# Reading a minibinder interface, mutation by mutation

The target was an EthD domain-containing protein from an unclassified Mycobacterium.

Target sequence: MNTEATETPSDQRLLIEILDIDGPLRPEVIAWVRTEVERRSSNPDLGVVEHWVAVSDDSGALGEERSRVLLMHHPVAPVGQIPLPDTPPDWLTMRHTYDAEPVSRLRADGRPEPGTANGLRFVAMNCAEGAEDEFHAWYEEDHLPKFSHVPGVLEGRRLHSPNSPRKHLALYWLEDIDIVGIPEWKAAAGTEWTAEMRKKTFDRDRINFVPFPSGQV

Starting minibinder: MKYIEVTPIVRKILSEFYKNSSDLDEEEQRKAFEELIKDLKENGYSEDILKNVKRHFKSSMSDDDE

Here is the predicted structure of the unmutated complex.
């Protein structure tokens, strides 16, 4: 019995589930998420299991009205949405599943390992039909490199999730989530090519995460 | 404020809009979007669908796009 699961996060598939939760992050939700992480961690087909909690997204509703949790798995093959063992809690309102293939990654020279991250930027979107070649070129030649070279960005990755409603993912591991607000980050977002691509991309879900609370509930 | 996730119908509306308008300049695309909203109202789409479509168009024009 020798299964060498690939534990190299940057060149591996990711299975990402984003859990939309009615109401604030609270002890019953925290306990449930930790139980799910523990259950999933016992499944060797899922590899390392990470958990993160959202601090901001495009909705403006995070906090008292809504919480979001990201579960990240490192499988070697497609998995799809992971079945829950019981009837879902009524406060679990949506599960967004991204069974994602690696496309590319970039880690600027001299950056610490992504495992030291205290922030995770998640972006999912779609591209207008017919603009796919330019979308790829823009991400590879402009967008990914510029964000990956912002001070404090540990690694950037592009992934493709063909069976999800949003097909294109970008993930950035950050020393601190507040890096998304620094001038260098804003400059990376402000290129002329990015402005052109805003007309050709849509359906964004952009989420800033920090590590999920540690310790007992 | 209640978050409204993109539904399949809203996603289809947005996909068609961007397919038809992505080559326009920004001002022309905004005008085309205003016409889309007018057409949706005339075809009886609910206010919730209209709000969802508008929210996602406004969000797509954000400088924070990655």
């Amino acid at each position: 019995m020798n299964t060498e699961a690939t534990e190299t996060p940057s060149d591996q598939r990711l299975l990402i589930e984003i859990l939309d939760i009615d109401g604030p992050l609270r002890p019953e939700v925290i306990a449930w998420v930790r139980t799910e992480v523990e259950r999933r961690s016992s499944n060797p087909d899922l590899g390392v299991v990470e958990h993160w909690v959202a601090v901001s997204d495009d909705s403006g509703a995070l906090g008292e009205e809504r919480s979001r949790v990201l579960l990240m798995h490192h499988p070697v093959a497609p998995v799809g949405q992971i079945p829950l063992p019981d009837t879902p809690p009524d406060w679990l309102t949506m599960r967004h599943t991204y069974d994602a293939e690696p496309v590319s990654r970039l880690r600027a020279d001299g950056r610490p390992e992504p495992g030291t991250a205290n922030g995770l930027r998640f972006v999912a979107m779609n591209c207008a039909e017919g603009a796919e070649d330019e979308f790829h070129a823009w991400y590879e030649e402009d967008h990914l490199p510029k964000f990956s070279h912002v001070p404090g960005v540990l690694e950037g990755r592009r992934l493709h999730s063909p069976n999800s409603p949003r097909k294109h993912l970008a993930l950035y591991w950050l020393e601190d989530i507040d890096i998304v607000g620094i001038p260098e980050w804003k400059a990376a977002a402000g290129t002329e090519w990015t402005a052109e691509m805003r007309k050709k991309t849509f359906d964004r879900d952009r989420i800033n995460f920090v590590p999920f609370p540690s310790g007992q509930v | 404020m209640k978050y409204i996730e993109v539904t399949p119908i809203v996603r289809k509306i947005l996909s068609e809009f961007y397919k038809n308008s992505s080559d326009l300049d920004e001002e022309e695309q905004r005008k085309a979007f205003e016409e889309l909203i007018k057409d949706l109202k005339e075809n009886g789409y609910s206010e919730d669908i209209l709000k969802n479509v508008k929210r996602h168009f406004k969000s797509s024009m954000s400088d924070d796009d990655e």

All structures and binding effects here were predicted rather than measured, so experiments might disagree.

## Step 1: Asp63→Lys

Asp63→Lys left the binder's predicted affinity about unchanged. In a binder loop, Asp63 had formed a salt bridge and a backbone hydrogen bond with the target's Arg198, which lysine only grazed. That pairing was apparently dispensable, and the starting design remained the baseline.

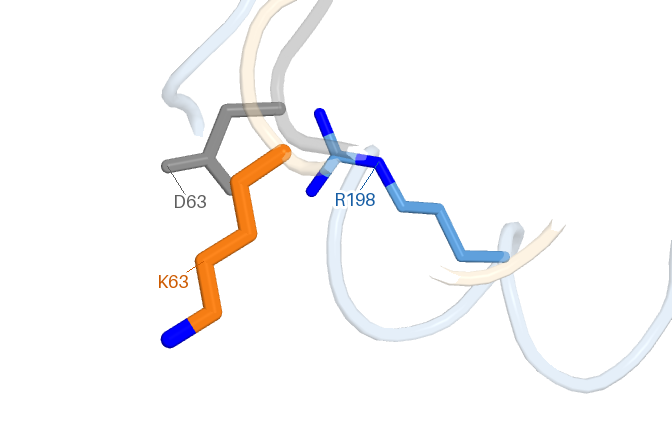
Asp63→Lys beside Arg198, with the old side chain gray, the new one orange and the target's residues blue. Here and below, any dashes link polar atoms that lie close in one sampled model; the text counts only contacts that most of the models share.

## Step 2: Ser62→Asp and Glu66→Asp

With Ser62→Asp and Glu66→Asp in place, predicted binding stayed level. Binder loop position 62 kept its backbone hydrogen bond to the target's Arg198. At the binder's tip, Asp66 lost a backbone bond to the target's His143 but gained packing against Met125 and salt bridges to Arg204 and Arg206. These brought no net benefit, and neither mutation was kept.

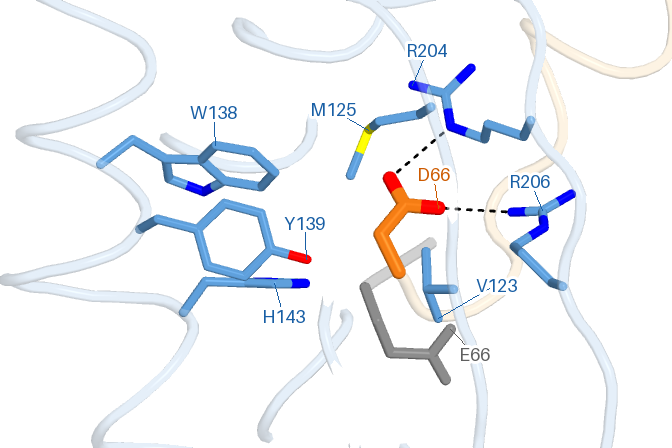
Glu66→Asp among target residues including Met125, His143, Arg204 and Arg206.

## Step 3: Asp65→Phe and Glu66→Gly

The variant with Asp65→Phe and Glu66→Gly was predicted to bind better. In the binder's tail, Asp65 had hardly engaged the target. Phe65 nestled against the target's His143, Phe147, Ala189, Thr194 and Arg198, with backbone hydrogen bonds to Arg121 and Trp185. Gly66 gave up the contacts with the target's His143, kept a backbone bond to Tyr139 and added one to Tyr172. The binder's Asp64 also gained a salt bridge to the target's Arg121.

Burying a ring in a partly aromatic pocket plausibly helped, as might glycine's flexibility, but their contributions could not be separated. Both entered the baseline.

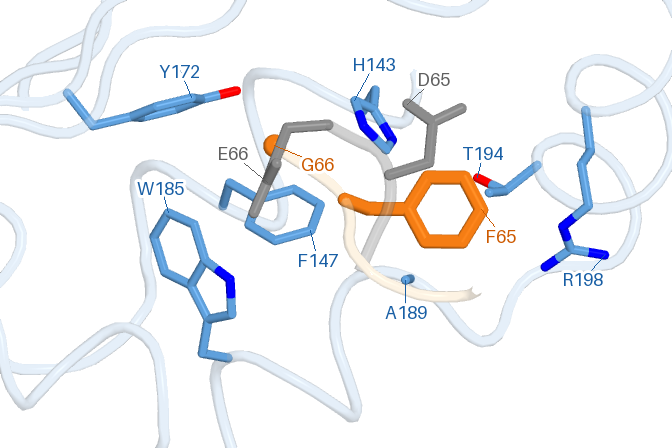
Asp65→Phe and Glu66→Gly with the target's His143, Phe147, Tyr172, Trp185, Ala189, Thr194 and Arg198.

## Step 4: Val6→Leu

Val6→Leu was a predicted loss for binding. Val6, in the binder's opening loop, had only brushed the target's Arg166 and Asp203, whereas leucine rested against Asp203. A hydrophobic group may be a poor neighbour for that carboxylate, though the contacts gave no clear explanation. Valine stayed.

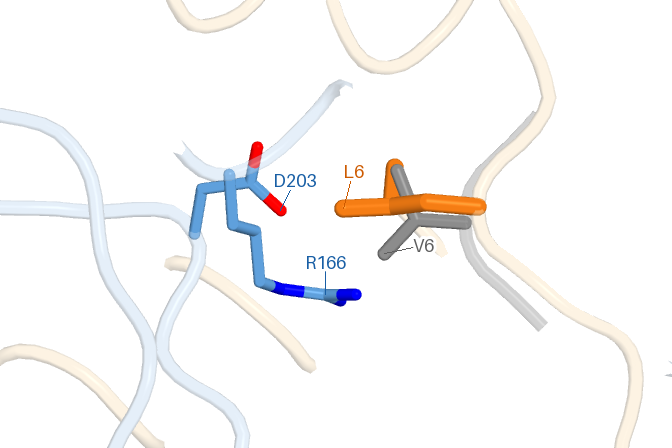
Val6→Leu near the target's Arg166 and Asp203.

## Step 5: Tyr3→Ala and Leu24→Val

The binder bearing Tyr3→Ala and Leu24→Val was expected to hold the target less well than the baseline. Both sat in binder loops. Tyr3 had lain against the target's Ser59 and Arg66, while alanine made no lasting contact. Val24 preserved the backbone hydrogen bond to the target's Lys199. Losing the ring was the visible cost, but either mutation could have contributed, and both were dropped.

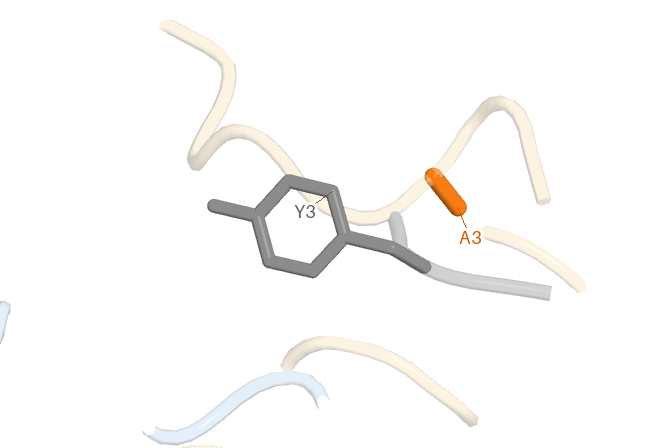
Tyr3→Ala, with the old binder laid onto the new pose and no target residue close enough to draw.

## Step 6: Ser60→Trp

Ser60→Trp sharply lowered predicted affinity. Ser60, in the binder's third helix, had made a backbone hydrogen bond to the target's Arg204. With tryptophan, the complex could not be modelled reliably, perhaps because so large a ring had no room. Serine was retained.

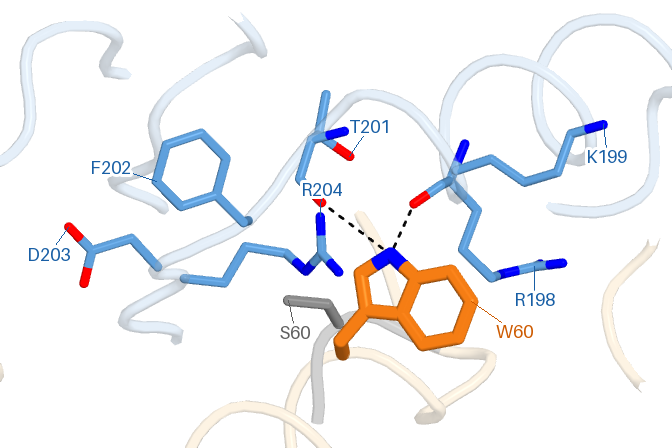
Ser60→Trp beside the target's Arg198, Thr201, Phe202 and Arg204.

## Step 7: Tyr18→Met

With Tyr18→Met in place, predicted binding fell. From the binder's first helix, Tyr18 had leaned on the target's Lys199 and Phe202. Methionine touched both and Lys200 too, but a flat, rigid ring may have fitted this surface better than a flexible chain. The baseline kept tyrosine.

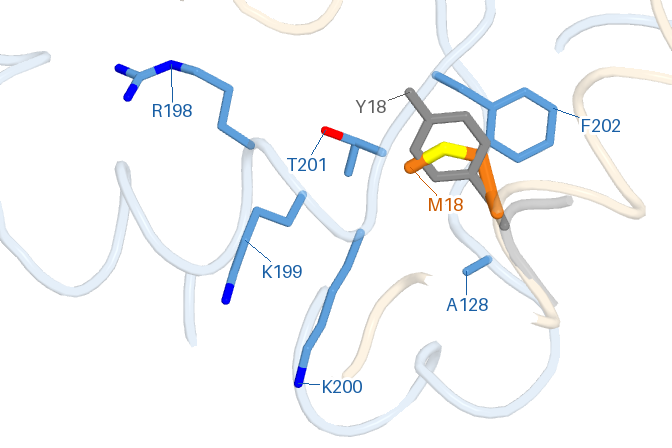
Tyr18→Met with the target's Lys199, Lys200 and Phe202.

## Step 8: Leu24→Asp

The Leu24→Asp variant was predicted to bind far worse and was discarded. Leu24 had bonded to the target's Lys199 through its backbone, and the variant had no dependable placement. A backbone contact alone could not explain this, but leucine's hydrophobic side chain may have supported the loop's shape.

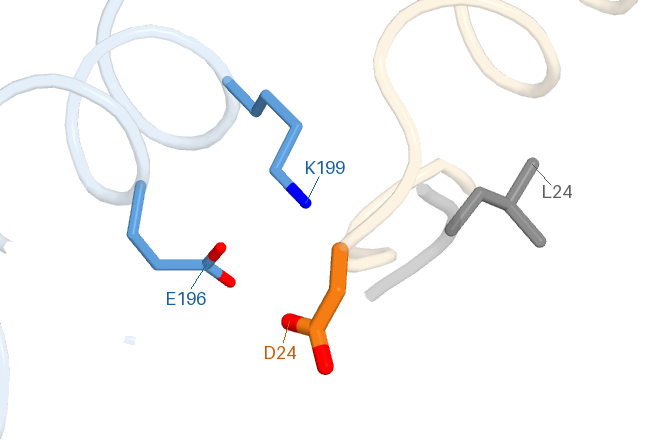
Leu24→Asp near the target's Glu196 and Lys199, with the variant laid onto the earlier pose.

## Step 9: Glu5→Ala and Asp64→Val

Together, Glu5→Ala and Asp64→Val were a setback for predicted binding. In the binder's opening loop, Glu5 had sat near the target's like-charged Asp20, while alanine made no stable contact. In the tail, Val64 kept a backbone bond to the target's Arg206 but lost the packing there and the salt bridge to Arg121. That loss may have outweighed any relief from repulsion by the target's Asp20 and Asp58, although neither mutation was isolated. Both were set aside.

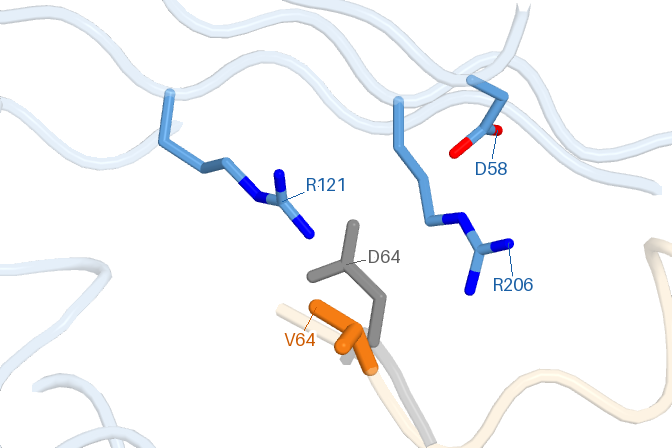
Asp64→Val with the target's Asp58, Arg121 and Arg206.

## Step 10: Gln29→Phe

The binder bearing Gln29→Phe was predicted to grip the target better than the baseline. Gln29, in its second helix, had touched the target's Lys199 and hydrogen-bonded to that residue's backbone. Phenylalanine kept only the packing, while the binder's Tyr18 gained contact with the target's Thr201. A ring lying along lysine's hydrocarbon stem was plausibly worth more than the lost bond. Phe29 joined the baseline.

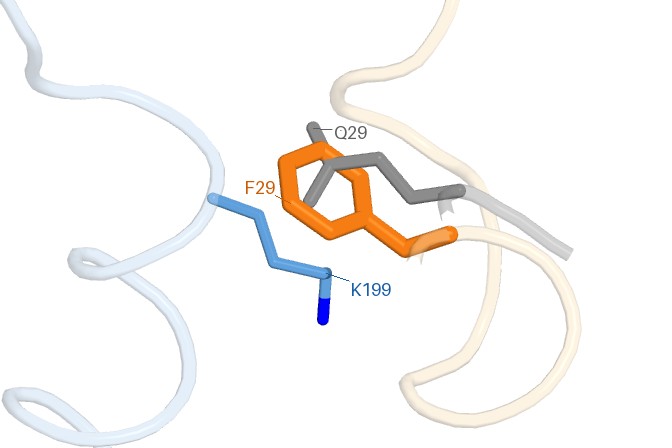
Gln29→Phe beside the target's Lys199.

## Step 11: Arg11→Tyr and Ser15→Gly

Arg11→Tyr with Ser15→Gly cut predicted affinity severely, leaving no trustworthy model of the complex. In the binder's first helix, Arg11 had touched the target's Pro165 and formed a salt bridge with Asp203, while Ser15 had rested on Phe202. Tyrosine removed the charge and glycine tends to loosen helices, so either could have been responsible. Neither was kept.

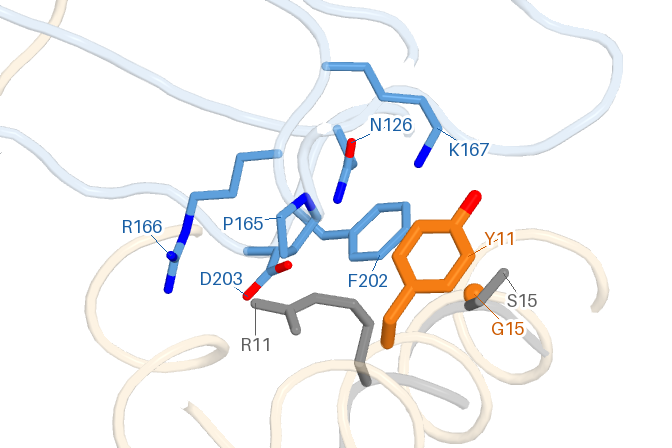
Arg11→Tyr and Ser15→Gly near the target's Pro165, Arg166, Phe202 and Asp203.

## Step 12: Phe65→Ile

With Phe65→Ile in place, predicted binding dropped. The binder's Phe65 had occupied the pocket around the target's His143 and Phe147, whereas isoleucine merely skimmed Arg206. Hydrophobicity alone was apparently insufficient, suggesting that the ring's size and shape mattered. Phenylalanine stayed.

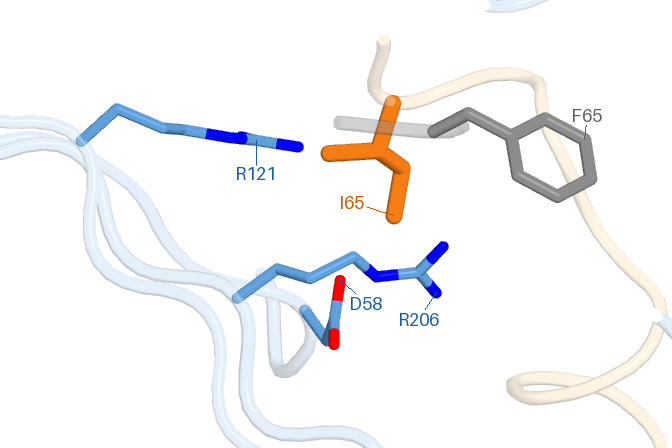
Phe65→Ile with the target's Asp58, Arg121 and Arg206, the old binder laid onto the new pose.

## Step 13: Ser60→His

The Ser60→His variant was predicted to bind much more weakly. In this baseline, the binder's Ser60 only lightly touched the target's Arg198, Thr201 and Arg204. Histidine packed against and hydrogen-bonded to each, but the binder's Ser59 lost a hydrogen bond to the target's Arg206, and the binder's Asp64 lost its packing there. As with tryptophan, bulk may have disturbed the surrounding fit. Serine remained.

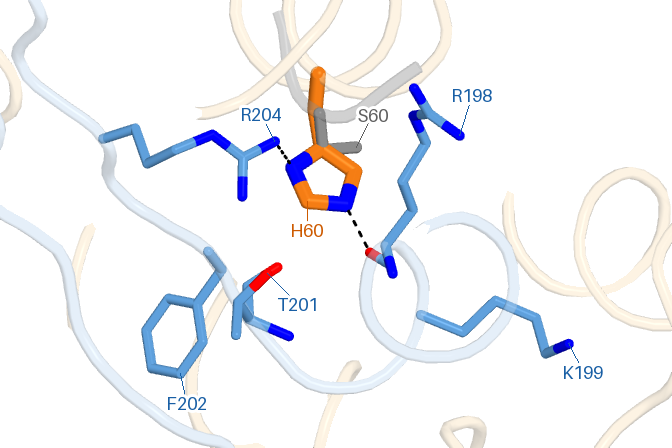
Ser60→His among the target's Arg198, Thr201 and Arg204.

## Step 14: Leu14→Thr

Leu14→Thr was a large predicted loss and was not carried forward. Leu14, in the binder's first helix, had pressed against the target's Phe202, and the variant could not be placed with confidence. Threonine, shorter, more polar and less suited to helices, probably covered that ring poorly.

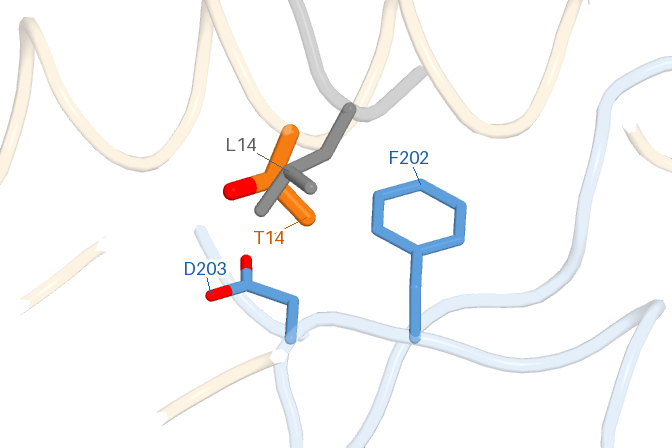
Leu14→Thr beside the target's Phe202 and Asp203.

## Step 15: Ser15→Ala

The binder bearing Ser15→Ala was expected to bind about as well as the baseline. Alanine rested on the target's Phe202 just as serine had, suggesting that the hydroxyl contributed little. The baseline was unchanged.

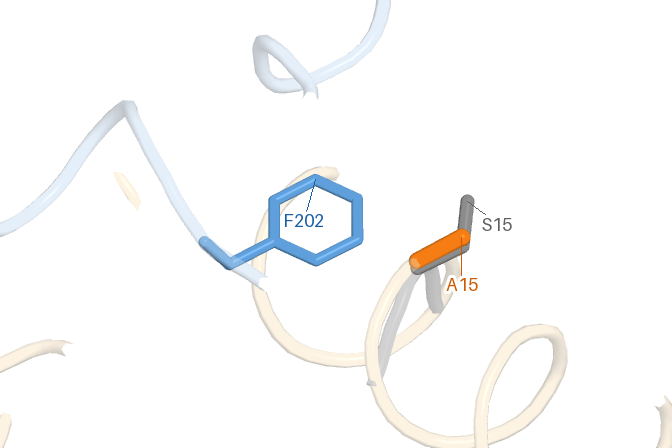
Ser15→Ala against the target's Phe202.

## Step 16: Phe29→Met and Asp64→Glu

Phe29→Met with Asp64→Glu greatly reduced predicted affinity. The binder's Met29 still touched the target's Lys199. Its Glu64 retained the backbone bond to the target's Arg206 but, despite keeping the charge, lost the Arg121 salt bridge. The binder's Tyr18 and Phe65 also shed contacts. The missing ring, the longer acid or both may have been responsible, and the pair was dropped.

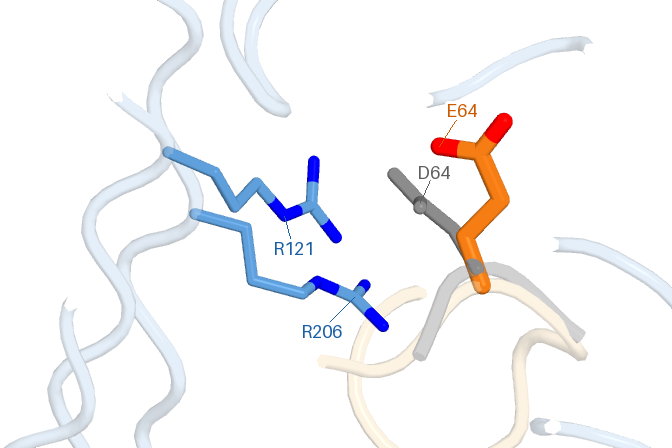
Asp64→Glu with the target's Arg121 and Arg206.

## Step 17: Glu5→Val

With Glu5→Val in place, predicted binding declined. In this baseline, the binder's Glu5 lay against the target's Met94 and His96 and formed a salt bridge with Arg166. Valine held none of these contacts, presumably lacking both reach and charge. Glutamate stayed.

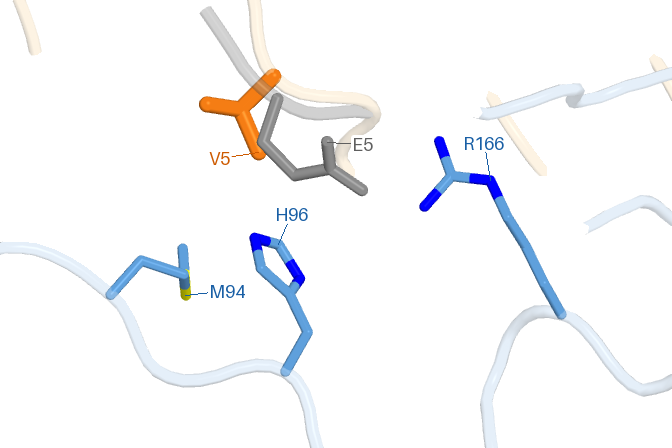
Glu5→Val near the target's Met94, His96 and Arg166.

## Step 18: Arg11→Glu

The Arg11→Glu variant was predicted to bind far worse, with no credible placement on the target. Reversing the binder's charge here probably turned attraction to the target's Asp203 into repulsion, which nearby Arg166 did not appear to offset. Arginine was retained.

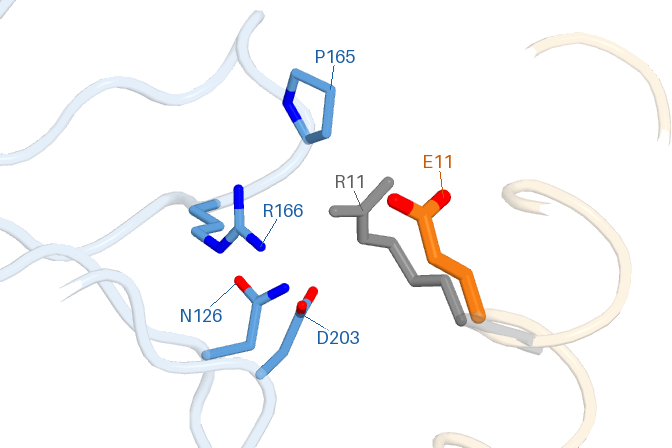
Arg11→Glu near the target's Pro165, Arg166 and Asp203, with the variant laid onto the earlier pose.

## What this target wants from a binder

The best design came from step 10 and carried Gln29→Phe, Asp65→Phe and Glu66→Gly. It was predicted to bind far better than the starting design, with a confidently modelled interface.

Final minibinder: MKYIEVTPIVRKILSEFYKNSSDLDEEEFRKAFEELIKDLKENGYSEDILKNVKRHFKSSMSDDFG

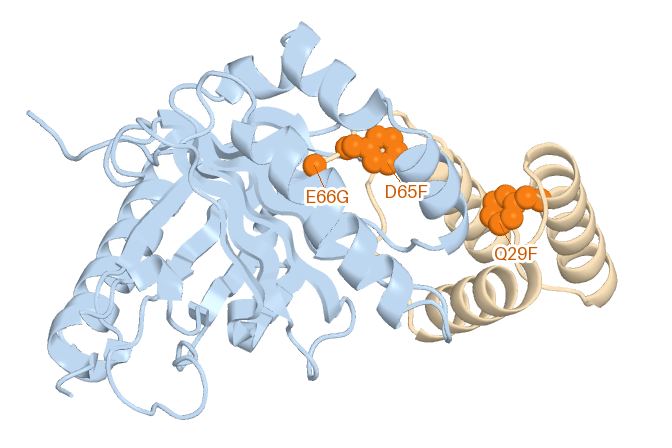
The final complex, with the target pale blue, the binder pale orange and the side chains that differ from the start as orange spheres.

The predictions favored a binder that covered the target's Lys199 and Phe202 with leucine at position 14 and aromatic rings at 18 and 29, while serine or alanine served at 15. They also favored a tail that set Phe65 into the pocket lined by the target's His143 and Phe147, followed by Gly66, whose separate contribution was untested.

The preferred charges were the binder's Arg11 facing the target's Asp203 and its Glu5 facing Arg166. The binder's Asp64, facing the target's Arg121, also looked worth keeping, as did its Tyr3, though both were changed only in paired mutations.

The predictions argued against bulky side chains at binder position 60, acids at 11 or 24, threonine at 14, leucine at 6, and non-aromatic substitutes at 18 or 65. Extra contacts alone did not reliably improve predicted binding, so each had to be weighed against what the rest of the interface gave up.